The target, a DUF2218 domain-containing protein from Actinomycetes, has the sequence: MPTSITAVVTDAPERYAKQLLAHLGRKNTVEPVDGVPEGGRLLFAYGVGIVRPEAGRLVLEATAADDESLARVQDVLARHLERFGARRELTVHWSI

The starting design, a 76-residue minibinder, has the sequence: NNMTEKEKKERELFLFLLSILSEIAESPSLEDLKAVQEEFLKFAEKNIDPGDEDLQEDFEYAVASAFFDREEELAQ

The site is rich in positive charge. Target helices present Arg15, Arg26, Lys27, Arg79 and Arg83, and a loop adds Arg87 and Arg88. Among them lie Tyr16, Gln19, His23, His80 and Phe84, which offer rings for packing and groups for hydrogen bonding. The binder meets this surface mainly with its third helix, using acidic side chains for salt bridges and Tyr61, Ala64, Phe67 and Phe68 for packing.

All structures and changes in binding described here are computational predictions, not experimental observations. Each round makes substitutions in the template, the best design up to that point, and is judged against it.

Round 1, E57I+Y61L+F68L+E72A, comes out behind in the prediction. It removes the salt bridges from binder Glu57 and Glu72 to target Arg15 and Lys27, along with two aromatic rings at the interface. The variant cannot be placed reliably on the target, and no single substitution can be blamed.

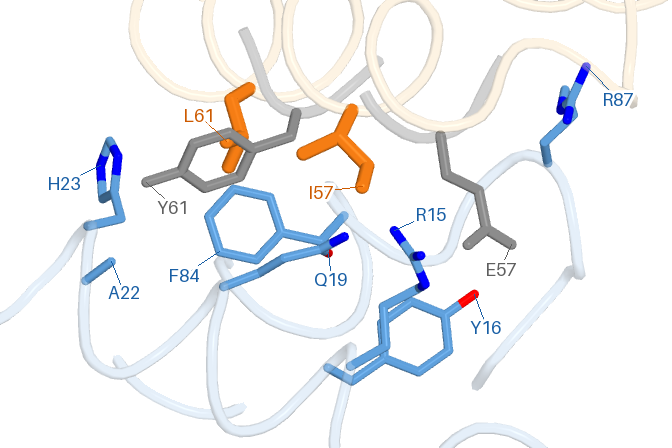
Y61L and E57I near target Arg15, Gln19, His23 and Phe84, with old side chains in gray, new ones in orange and target residues in blue. In every panel, a dashed line is a polar contact in that particular model; some don't hold up in repeat predictions, and the text doesn't count them.

In round 2, Q56K+Y61D+S65T+F68M, predicted affinity is lower. Binder Tyr61 had rested against target Gln19, His23 and Phe84, a surface that a short, charged aspartate would probably cover poorly. Lys56 also brings positive charge to a position beside target Arg87. These remain possibilities, since the binding mode is uncertain.

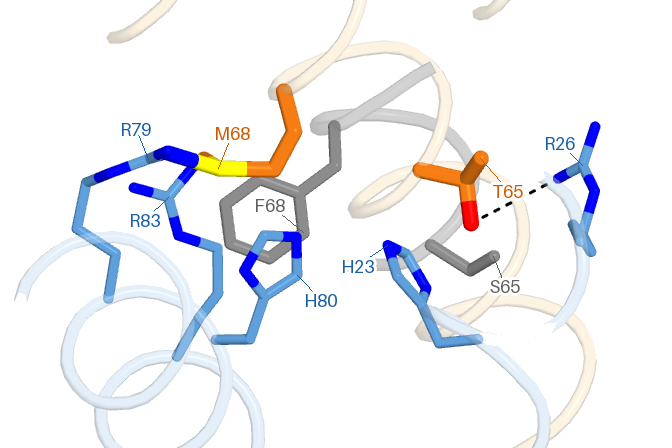
F68M and S65T with target His23, Arg26, Arg79, His80 and Arg83.

Round 3, E57K, is expected to reduce affinity. The binder's glutamate lay against target Arg15 and formed a salt bridge with it. No dependable complex emerges for the lysine, but turning attraction into repulsion is a likely explanation.

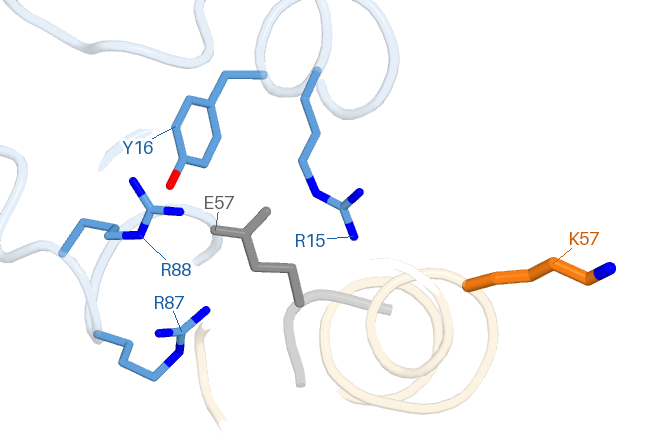
E57K, overlaid on the template's pose, with target Arg15, Tyr16, Arg87 and Arg88.

With Q37I+Q56L+E60M+E71V, round 4 falls behind in the prediction. The nonpolar replacements cannot keep binder Gln37's hydrogen bond to target Arg83, or the salt bridges from Glu60 and Glu71 to target Arg87 and Arg79. The arginines may be left short of polar partners, though the new arrangement is unresolved.

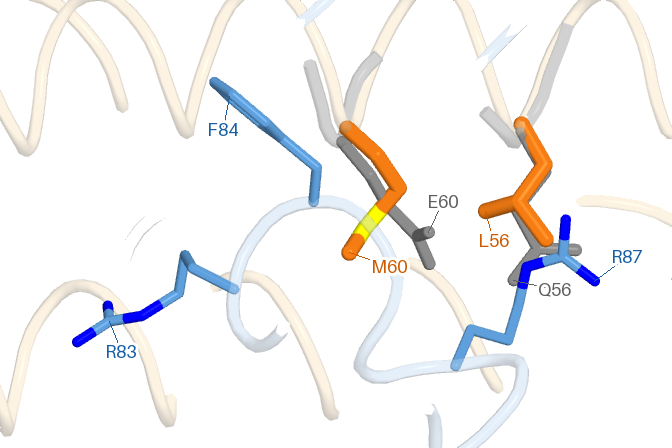
E60M and Q56L, overlaid on the template's pose, with target Arg83, Phe84 and Arg87.

Round 5, L41Y, is expected to enhance affinity. Leu41, on the binder's second helix, had no consistent contact with the target, whereas the longer tyrosine just grazes target Arg83. Aromatic rings can associate favorably with arginine, but so light a touch hardly explains the gain. L41Y enters the template.

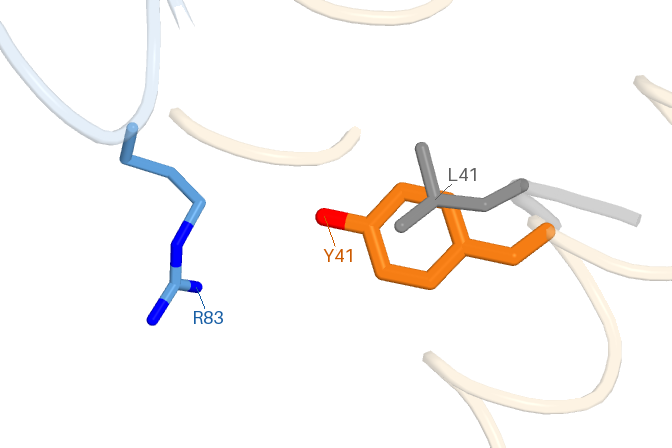
L41Y with target Arg83.

Predicted affinity is much lower in round 6, A64L+F67L+F68N+E71Q. Binder Ala64 sat against target Phe84, where leucine may be too bulky, and Phe68 covered target His80, Arg83 and Phe84, where a small polar asparagine may be inadequate. The other two positions made only marginal contacts. Without a trustworthy model of the complex, the causes stay open.

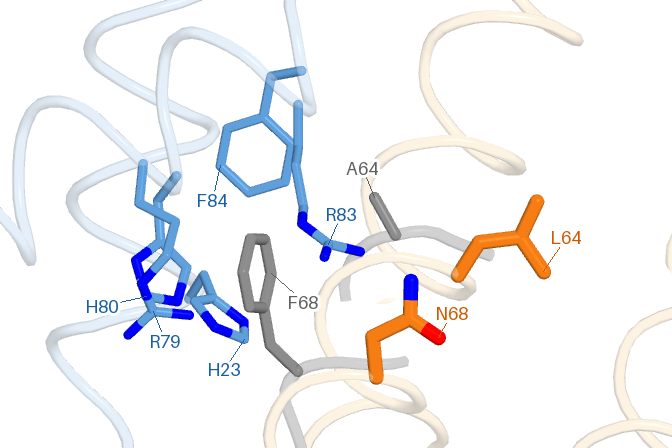
F68N and A64L with target His23, Arg79, His80, Arg83 and Phe84.

Round 7, F68L, comes out far ahead in the prediction. The binder's leucine keeps the phenylalanine's contacts with target His80, Arg83 and Phe84 and also reaches His23, suggesting that its branched shape fits this patch better than a flat ring. Binder Tyr41 now meets target Arg87, and Tyr61 meets target Ala22, although salt bridges from binder Glu53 and Asp54 disappear. F68L is carried forward. It was also part of round 1, where its companions apparently masked any benefit.

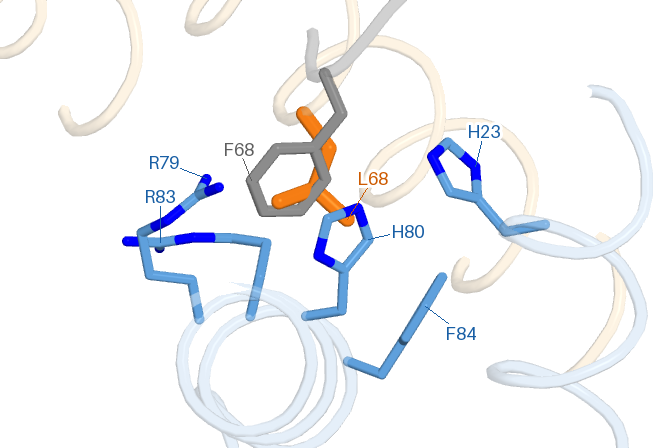
F68L with target His23, Arg79, His80, Arg83 and Phe84.

Y61M, in round 8, is expected to reduce affinity sharply. The binder's tyrosine spanned target Gln19, Ala22, His23 and Phe84 and hydrogen-bonded to the His23 backbone. Methionine cannot make that bond and lies instead against target Arg15, Tyr16 and Gln19. Binder Gln37 and Phe67 also lose hold of target Arg83, so in this template the tyrosine seems to steady the wider interface.

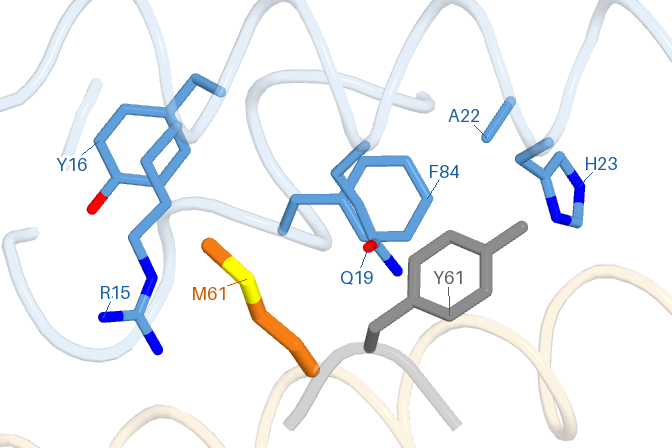
Y61M with target Arg15, Tyr16, Gln19, Ala22, His23 and Phe84.

Round 9, K34N+F67S+L68D+D69L, lands far behind in the prediction. Aspartate puts a charge where binder Leu68 made close nonpolar contacts, while Leu69 gives up the salt bridge to target Arg26. Ser67 removes a ring that leaned on target Arg83. Any of these could contribute, and the variant finds no well-defined placement.

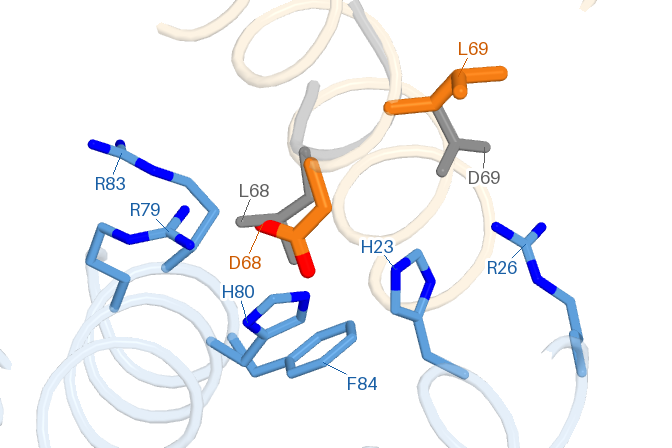
L68D and D69L, overlaid on the template's pose, with target His23, Arg26, His80, Arg83 and Phe84.

For round 10, E57I+E60W+Y61M+L68Y, predicted affinity is far lower. Tryptophan cannot replace binder Glu60's salt bridges to target Arg15 and Arg87, and position 68 returns to an aromatic ring. The set also includes Y61M, costly by itself in this template. The modelled complex is too uncertain to separate these effects.

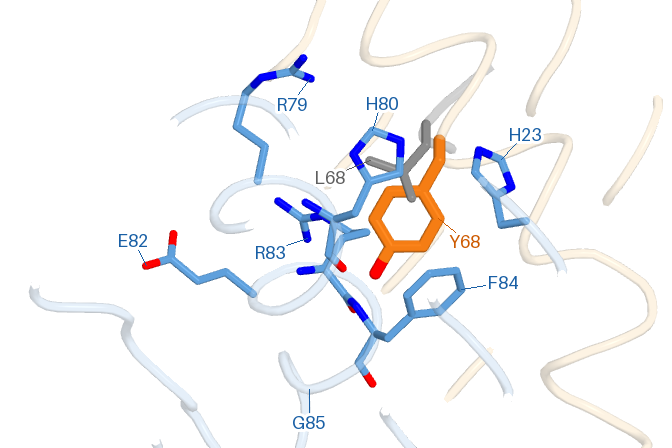
L68Y, overlaid on the template's pose, with target His23, Arg79, His80, Arg83 and Phe84.

Round 11, E57L, leaves predicted affinity essentially unchanged. In this template, binder Glu57 lies against target Arg15 without a salt bridge, so there may be little to lose. Leucine keeps that contact, adds target Tyr16 and Arg88, and hydrogen-bonds to Gln19 through its backbone. Elsewhere, binder Glu53 and Asp54 gain salt bridges while Glu71 loses its own. The changes appear to cancel, and the template keeps Glu57.

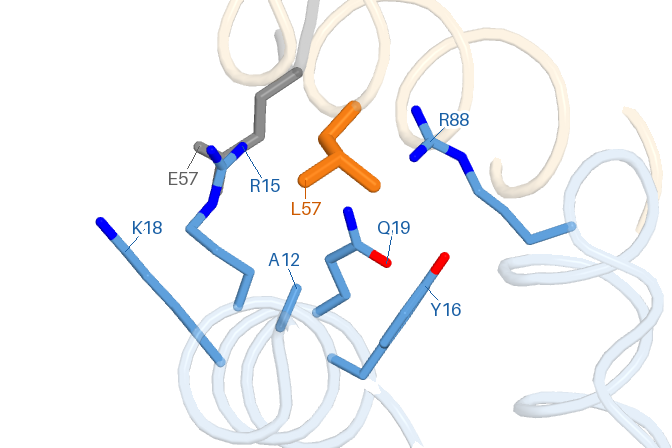
E57L with target Arg15, Tyr16, Gln19 and Arg88.

Round 12, Y61D+A64D+L68I+D69E, is expected to reduce affinity greatly. It puts carboxylates at two binder positions that rested on target Phe84, and reshapes both Leu68 and the partner of target Arg26. No credible pose results. Even on a positive surface, acidic groups probably cost more than they return when pressed against a nonpolar ring.

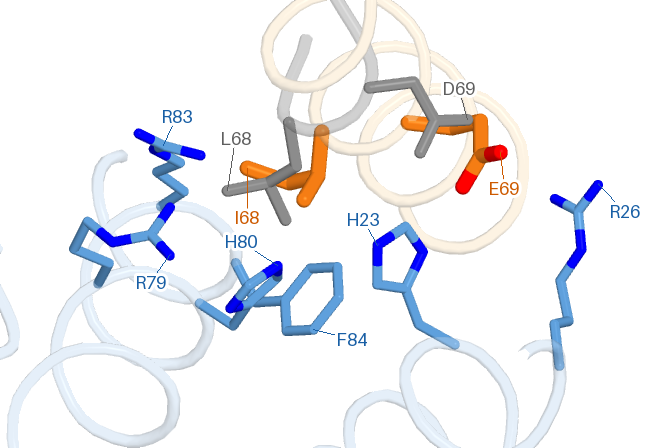
L68I and D69E with target His23, Arg26, His80, Arg83 and Phe84.

Q37K puts round 13 far behind in the prediction. Binder Gln37 hydrogen-bonded to target Arg83, whereas lysine sets a positive charge beside it. Binder Phe67 also loses contact with that arginine, and Tyr41 with target Arg87. In this pose, the lost bond and added repulsion seem to go uncompensated.

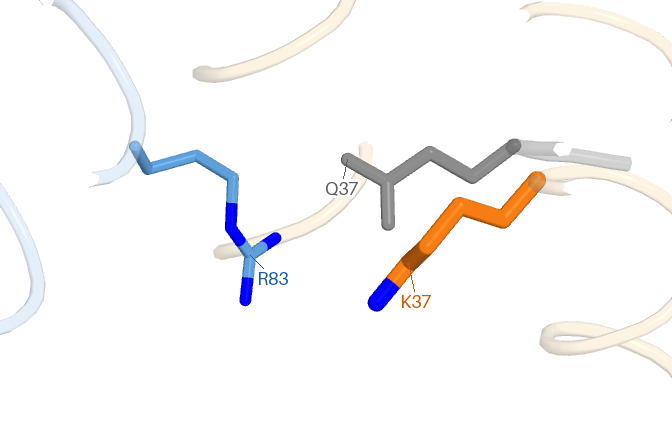
Q37K with target Arg83, the old binder overlaid on the new pose.

In round 14, S65T, predicted affinity is lower. Binder Ser65 hydrogen-bonded to target His23, but threonine only brushes His23, Arg26 and Phe84. Binder Tyr61 loses its contacts with target Ala22 and His23 as well, including the backbone hydrogen bond. The extra methyl group may disturb a close fit.

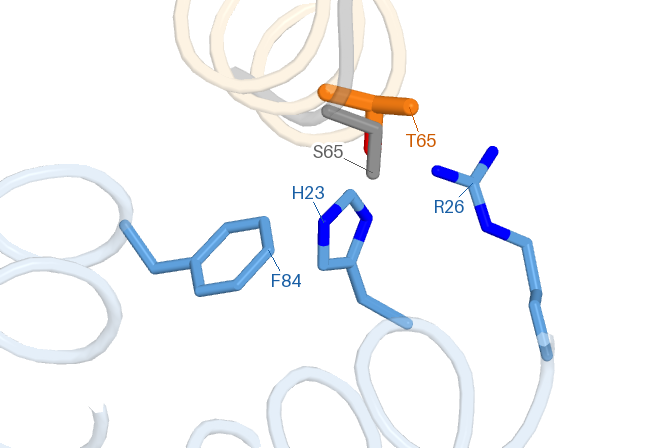
S65T with target His23, Arg26 and Phe84.

Round 15, V36I+Q37K+Q56R+Y61M, comes out ahead in the prediction, although Q37K and Y61M were each very costly alone. The binder shifts on the target. Its Met61 lies against target Arg15, Tyr16 and Gln19, as in round 8, but now also reaches Phe84 and makes a backbone hydrogen bond to Gln19. Binder Glu53 and Asp54 form salt bridges with target Arg87 and Arg88, and Asp54 gains a backbone hydrogen bond with Arg15.

Binder Arg56 rests against target Arg87 despite their shared charge, where glutamine hardly reached it. Lys37 remains near target Arg83, and Ile36, like the valine before it, makes no lasting target contact. The new pairings may outweigh the repulsions and the packing lost by binder Tyr41, Phe67 and Leu68, but no one substitution can take the credit. All four join the template.

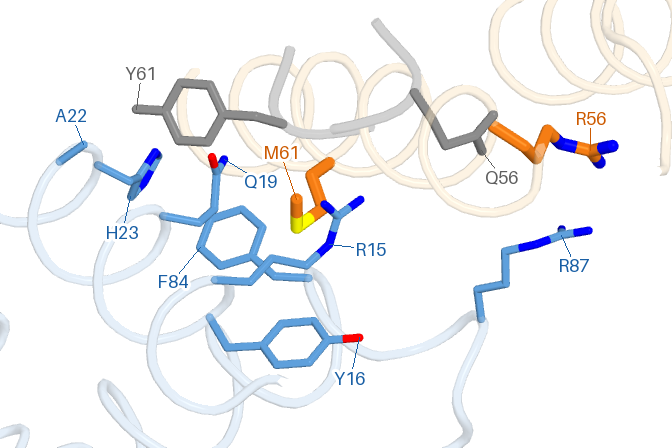
Y61M and Q56R with target Arg15, Tyr16, Gln19, Phe84 and Arg87.

Round 16 applies E57L to this template, and predicted affinity is much lower. Binder Glu57 now forms salt bridges with target Arg15 and Arg88 and a hydrogen bond with Tyr16. Leucine only skims these residues, and binder Met61 and Ser65 lose contact with target Phe84. The contrast with round 11 suggests that the glutamate's value depends on whether the pose engages its carboxylate.

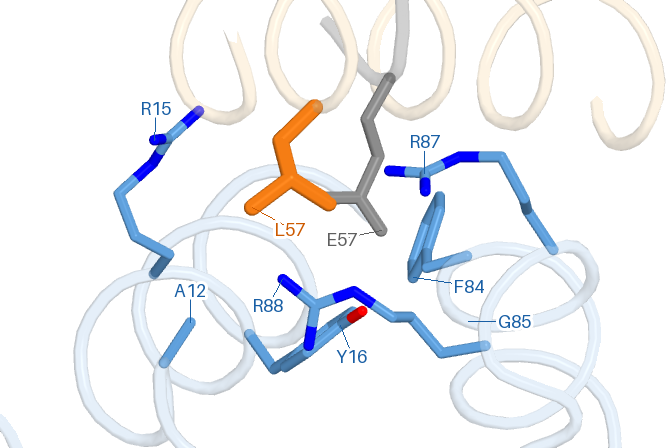
E57L with target Arg15, Tyr16, Phe84, Arg87 and Arg88.

A62H, in round 17, is expected to reduce affinity substantially. Binder Ala62 made a glancing contact with target Gln19, and the larger histidine makes no stable target contact. Binder Ala64 also parts from target Arg83, but these small changes do not explain so large a loss.

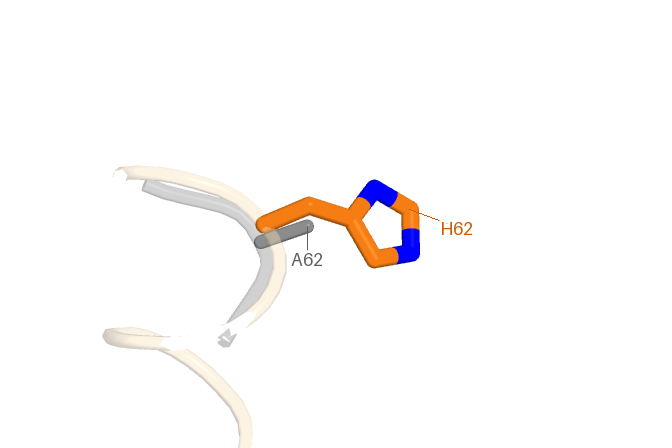
A62H, with no target residue near enough to be drawn.

Round 18, L18K, comes out far behind in the prediction. Leu18 belongs to the binder's first helix and has no regular contact with the target. A charge here may disrupt the packing that holds the binder's helices together, though this is only an inference, as the complex cannot be modelled with confidence.

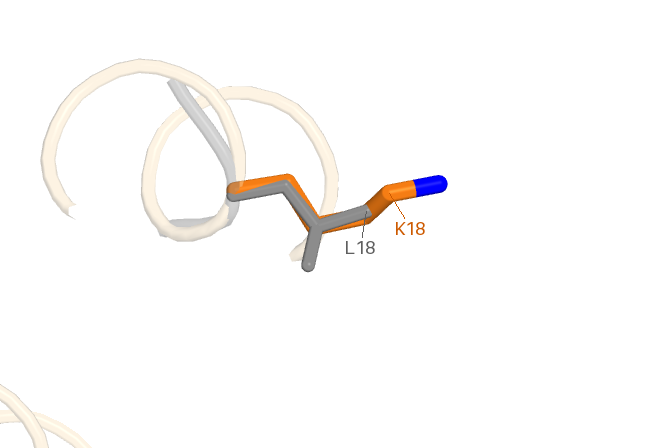
L18K, overlaid on the template's pose, with no target residue near enough to be drawn.

The best design overall is that of round 15, which carries V36I+Q37K+L41Y+Q56R+Y61M+F68L. It comes out far ahead of the starting design in the prediction, and its interface is modelled with confidence. Its sequence is: NNMTEKEKKERELFLFLLSILSEIAESPSLEDLKAIKEEFYKFAEKNIDPGDEDLREDFEMAVASAFLDREEELAQ

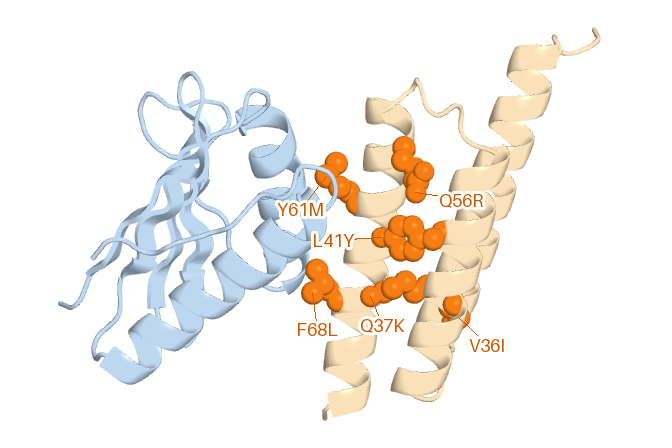
The final complex, with the target in pale blue, the binder in pale orange and side chains that differ from the start as orange spheres.

The predictions favor a binder helix with a compact nonpolar center and acidic flanks. At the center, binder Met61, Ala64 and Leu68 gather around target Phe84, with Leu68 also covering His80 and Arg83. Leucine is clearly preferred to phenylalanine at 68. Position 61 suits tyrosine in the earlier pose, and methionine only alongside the other round 15 substitutions. At 65, a small serine can hydrogen-bond to target His23 and Arg26.

On the flanks, binder Glu53, Asp54, Glu57, Asp58 and Glu60 pair with target Arg15, Arg87 and Arg88, while Asp69 and Glu71 pair with target Arg26 and Arg83. Glu57 is especially valuable in the final pose. Tyrosine at 41 helped when introduced, for reasons the contacts leave unclear.

The predictions disfavor threonine at binder position 65, histidine at 62 and lysine at 18, as well as combinations that put charge in the nonpolar center or strip acidic partners from the arginines. Positive charge beside a target arginine is costly when added alone at 37 or 57. Lys37 and Arg56 are accommodated as part of a combination that shifts the pose, so they are best kept together with Ile36 and Met61.